The target was a PLU-1-like domain protein from Leptospiraceae.

Target sequence: MELPELETYFQTLTDLTDAIAVVNSPYESDFDFDIRQLEQYFADITSRPWETSDRDYFNLFSSHFTFHTKIVEEIIHEARRVLMPERRTYVKRLVAYHKHAEEWFAELQKKRRQFSQKDMVTA

Starting nanobody, numbered sequentially along the chain: QVQLQESGGGLVQPGGSLRLSCAASGSISSFLVMGWYRQAPGKQRELVAAISSRGDTFYADSVKGRFTISRDNAKNTVYLQMNSLKPEDTAVYYCTALSLREVRRYWGQGTQVTVSS

Structures and outcomes were computed rather than measured, with each effect judged by comparing how the predicted interfaces scored.

## Mutant 1: A50V

A50V enlarged a CDR2 alanine that rested against the target's Phe67. The mutant ranked worse than the starting design, which remained the running best. It could not be placed reliably on the target, so crowding among the side chains around Phe67 was only a possible explanation.

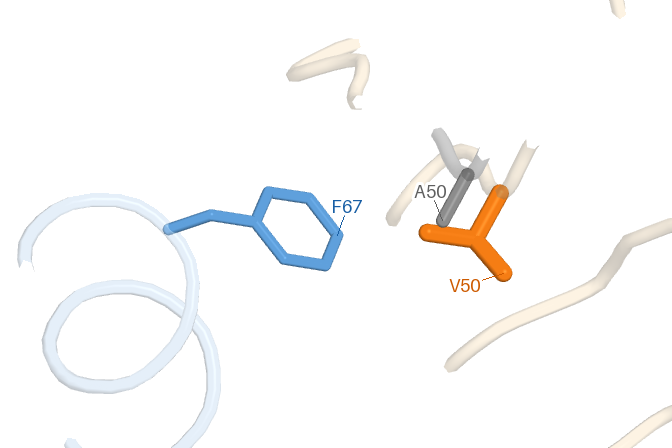
A50V beside target Phe67, with the old side chain gray, the new one orange and the target blue. These views use one predicted model apiece and draw its polar contacts as dashes; the discussion ignores those that don't recur across predictions.

## Mutant 2: V103H

In CDR3, V103H replaced a valine touching Val22 and Val23 in a target loop. It was predicted to strengthen binding greatly and became the running best. His103 touched only Val22, so the contacts did not explain the gain.

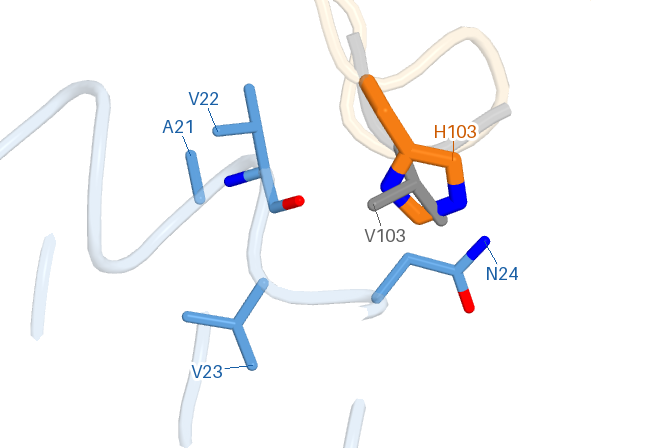
V103H with target Ala21, Val22, Val23 and Asn24.

## Mutant 3: A50V

A50V was tried again, now alongside the binder's His103, at the same contact with target Phe67. It was far inferior by the score and was dropped. Again no dependable binding pose emerged, suggesting that the CDR3 change had not helped valine fit here.

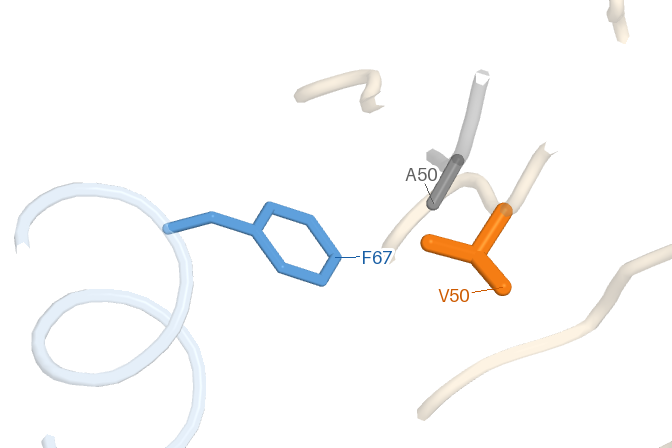
A50V next to target Phe67.

## Mutant 4: A50G and Y59N

A50G removed the methyl group touching target Phe67, while Y59N replaced a CDR2 tyrosine with no consistent target contact. The pair ranked far worse than the running best, and its placement was uncertain. Glycine may have left a gap, or losing the tyrosine may have unsettled the nanobody, but the effects could not be separated.

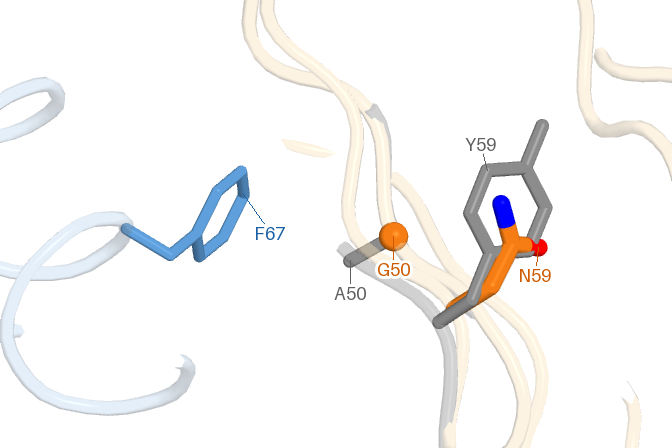
A50G and Y59N laid onto the earlier design's pose, with target Phe67.

## Mutant 5: R105Y

R105Y put tyrosine in place of the CDR3 arginine that formed a salt bridge with target Asp18. Predicted binding weakened sharply, and the arginine stayed. No trustworthy pose resulted, but losing the positive charge opposite the aspartate was a plausible cause.

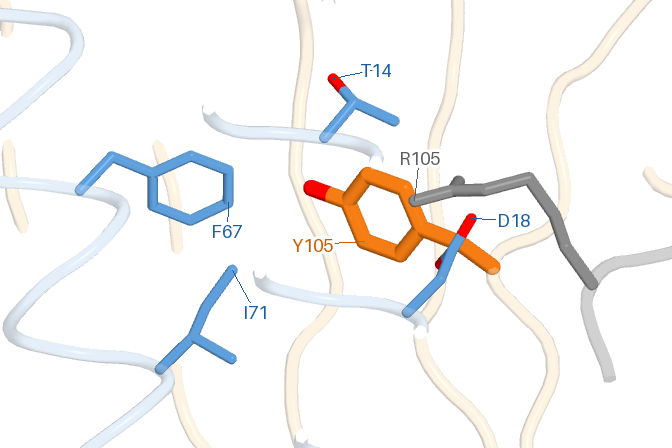
R105Y with target Thr14, Asp18, Phe67 and Ile71.

## Mutant 6: R54K

CDR2's Arg54 lay against target Glu74, and R54K exchanged it for another long, positive side chain. The ranking was essentially unchanged, and the mutation was not kept. Lys54 made the same contact, suggesting that arginine's particular head group was dispensable.

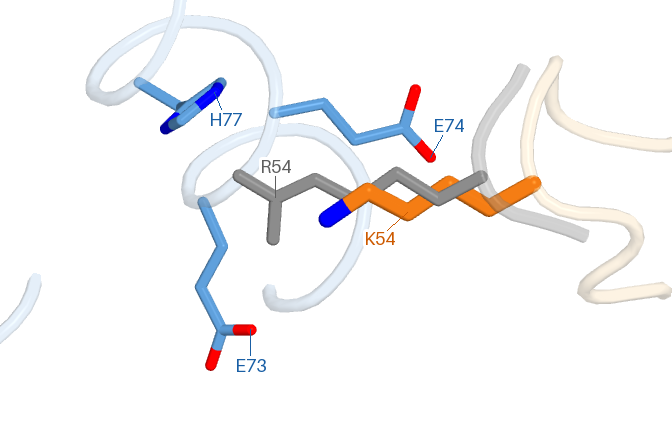
R54K near target Glu73, Glu74 and His77.

## Mutant 7: L32R and R105K

L32R placed a charge where a CDR1 leucine touched target Ile71, Glu74 and Ile75, and R105K altered the salt-bridge partner of target Asp18. By the score, this mutant was far inferior to the running best. Its contacts could not be assigned reliably. Arginine may have suited the two hydrophobic isoleucines poorly, or lysine may have paired less well with Asp18; neither mutation was tested alone.

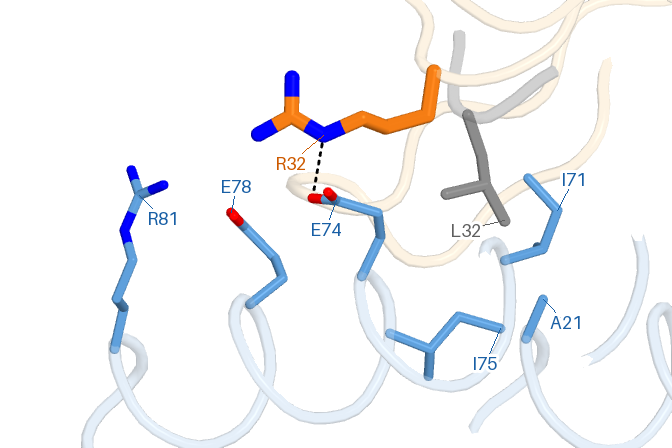
L32R with target Ala21, Ile71, Glu74, Ile75, Glu78 and Arg81.

## Mutant 8: S52T

S52T added a methyl group to a CDR2 serine that hydrogen-bonded to target Glu74. The mutant ranked about level with the running best and was not adopted. Thr52 preserved the bond and also reached target Phe67, so the shared hydroxyl probably mattered more than the extra packing.

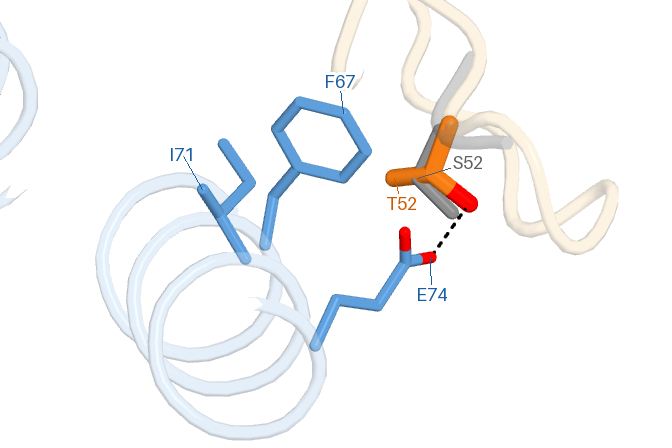
S52T among target Phe67, Ile71 and Glu74.

## Mutant 9: R104P

R104P introduced proline where a CDR3 arginine only grazed target Val22. It was superior by the score and joined V103H in the running best. Pro104 settled against target Ala21 and Val22, and the binder's Arg101 gained a backbone-to-backbone hydrogen bond with target Val23. Meanwhile, the binder's Leu32 and His103 lost their contacts with target Ile71 and Val22, respectively. Proline restricts the backbone and may have held CDR3 in a shape that matched the target loop.

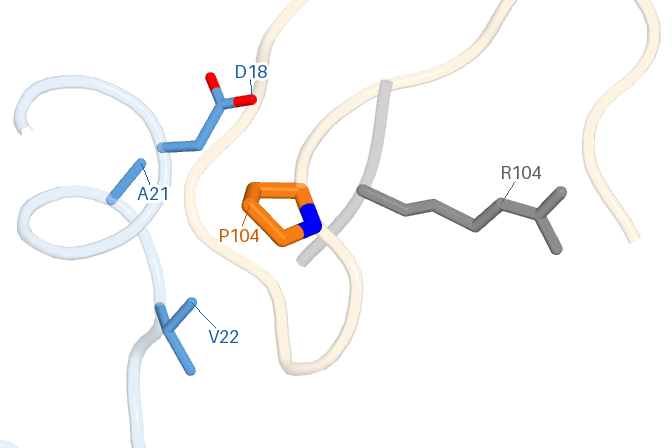
R104P with target Asp18, Ala21 and Val22.

## Mutant 10: S52Y and R54L

S52Y and R54L changed two CDR2 partners of target Glu74, the hydrogen-bonding serine and the arginine resting against it. Together they were predicted to weaken binding greatly and were discarded. Tyr52 spread across target Phe67, Lys70, Ile71 and Glu74 without the hydrogen bond, while Leu54 met target His77. The binder's Ser53 also lost its bond to Glu74, and framework contacts shifted. The pair may have displaced the nanobody at the expense of its polar contacts.

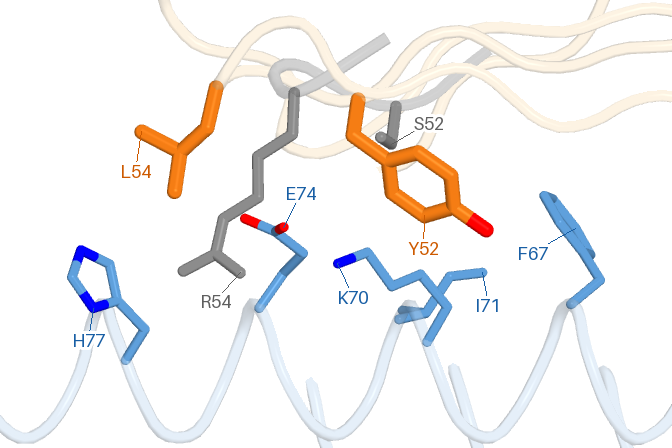
S52Y and R54L with target Phe67, Lys70, Ile71, Glu74 and His77.

## Mutant 11: V33W and E102T

V33W enlarged a CDR1 valine seated on target Phe67 and Ile71, and E102T replaced a CDR3 glutamate that brushed target Val22 and Asn24. The mutant ranked worse, leaving the running best in place. Trp33 reached additionally to target Lys70 and Glu74, Thr102 rested on Asn24, and the binder's Asp56 stopped packing against Lys70. Tryptophan may have intruded on CDR2, though E102T could also have contributed.

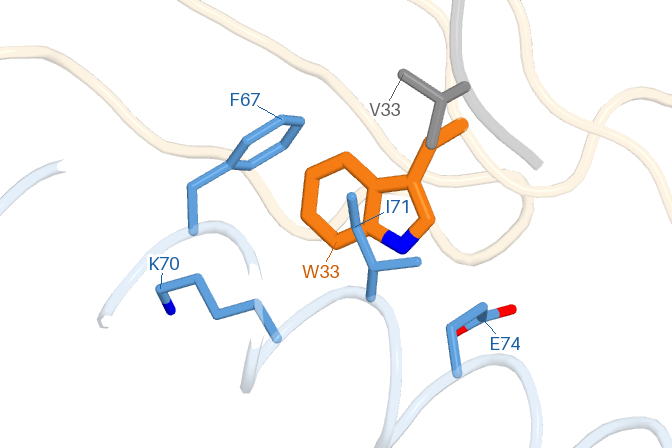
V33W against target Phe67, Lys70, Ile71 and Glu74.

## Mutant 12: A50V and F58L

A50V, at the contact with target Phe67, was paired with F58L, which shrank a CDR2 residue lying on target Ser63, His64 and Phe67. The combination ranked better, and both mutations entered the running best. Val50 and Leu58 kept their predecessors' partners, and the binder's Ser52 gained contact with Phe67.

Since A50V alone had twice ranked worse, leucine may have made room for valine. That remained an inference, because F58L was never tested alone and R104P had been added in between.

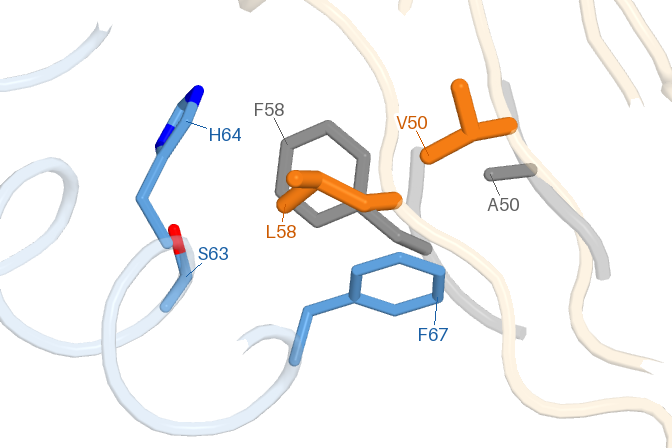
F58L and A50V beside target Ser63, His64 and Phe67.

## Mutant 13: L32F

L32F put an aromatic ring where the CDR1 leucine touched target Glu74 and Ile75. Predicted binding hardly changed, so leucine was retained. Phe32 added contact with target Glu78, and the binder's Leu100 reached target Ala79. The site apparently had room for a larger hydrophobic residue without rewarding it.

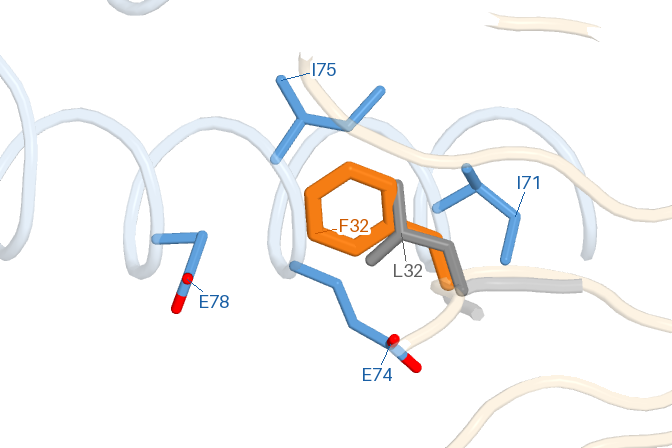
L32F with target Ile71, Glu74, Ile75 and Glu78.

## Mutant 14: L58Q

L58Q brought a polar amide to the CDR2 position covering target Ser63, His64 and Phe67. It was inferior by the score and was not carried forward. Gln58 kept those contacts and hydrogen-bonded to both the backbone and side chain of Ser63, while the binder's Tyr37 gained a hydrogen bond to target Thr14. The new bonds perhaps failed to repay the cost of removing water from an amide beside Phe67.

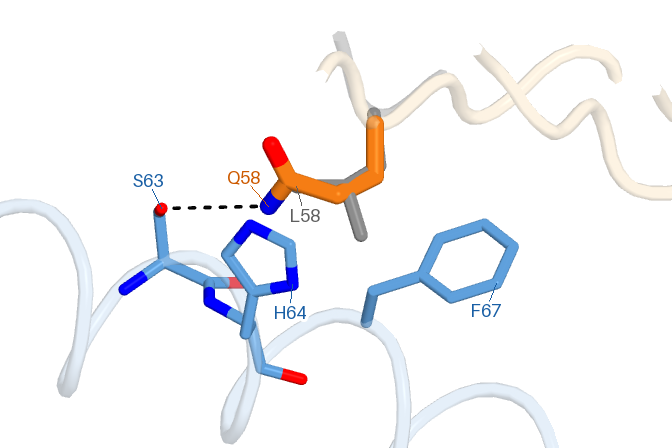
L58Q against target Ser63, His64 and Phe67.

## Mutant 15: L32V and R105S

L32V shortened the CDR1 residue touching target Glu74 and Ile75, and R105S removed the CDR3 charge paired with target Asp18. The pair ranked worse than the running best. Val32 traded Ile75 for target Ile71, Ser105 offered Asp18 a hydrogen bond, and the binder's Asp56 lost its salt bridge to target Lys70. Lost charge pairing at Asp18 would fit the R105Y result, although L32V could have shared responsibility.

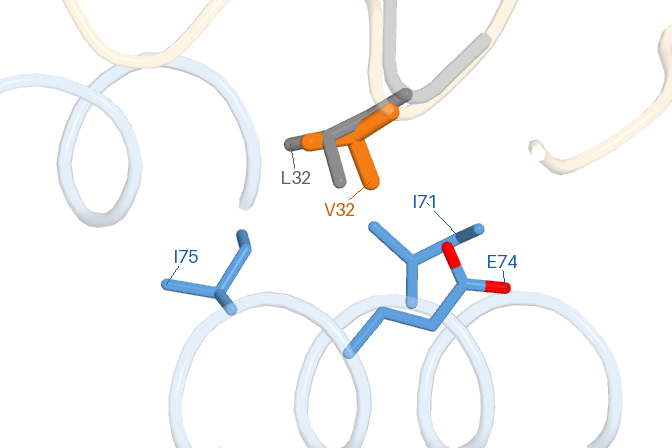
L32V near target Ile71, Glu74 and Ile75.

## Mutant 16: D56Y

D56Y replaced a CDR2 aspartate that touched target Phe67, formed a salt bridge with target Lys70 and sat near the like charge of target Glu74. The mutant was comparable by the score, and the running best stood. Tyr56 lay against Phe67 and Lys70, while the binder's Ser52 lost contact with Phe67. Relief from charge repulsion may have offset the lost salt bridge.

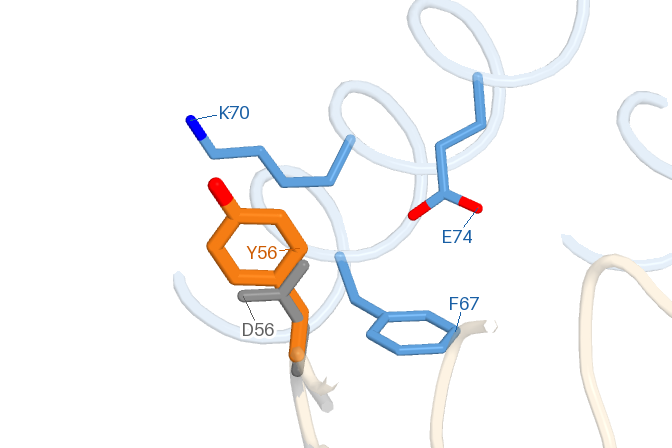
D56Y with target Phe67, Lys70 and Glu74.

## The resulting design and the target's preferences

The best design carried A50V, F58L, V103H and R104P. It ranked far better than the start, and its interface was predicted with confidence.

Final sequence: QVQLQESGGGLVQPGGSLRLSCAASGSISSFLVMGWYRQAPGKQRELVAVISSRGDTLYADSVKGRFTISRDNAKNTVYLQMNSLKPEDTAVYYCTALSLREHPRYWGQGTQVTVSS

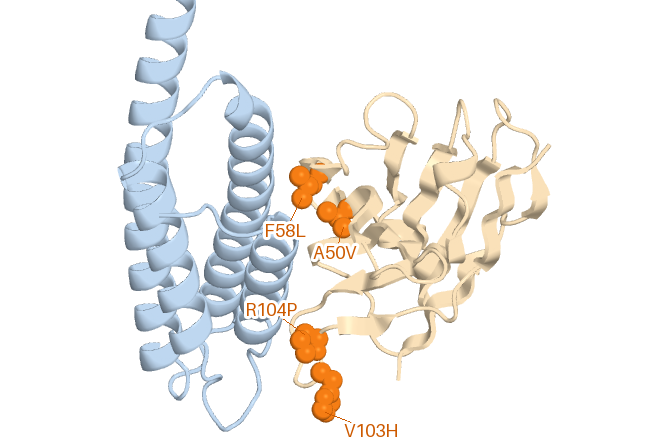
The final complex, with the target pale blue, the binder pale orange and the side chains that differ from the start as orange spheres.

The predictions favored moderately sized hydrophobic side chains over the target's helical patch of Phe67, Ile71 and Ile75, supplied by the binder's Leu32, Val33, Val50 and Leu58. Val50 was favored only in a design that also carried Leu58 and Pro104. Target Glu74 was well served by small hydroxyl-bearing residues at binder positions 52 and 53, with arginine or lysine at 54. Binder position 56 accepted aspartate or tyrosine, and 32 tolerated phenylalanine.

In CDR3, the predictions favored His103, Pro104 against target Ala21 and Val22, and Arg105 opposite target Asp18. The binder's Leu98 and Leu100 also covered Ala21 but were never varied. The predictions disfavored glutamine at binder position 58 and every mutant that replaced Arg105. On the less certain evidence of paired mutations, they also argued against bulky aromatics at 33 or 52, arginine at 32 and glycine at 50.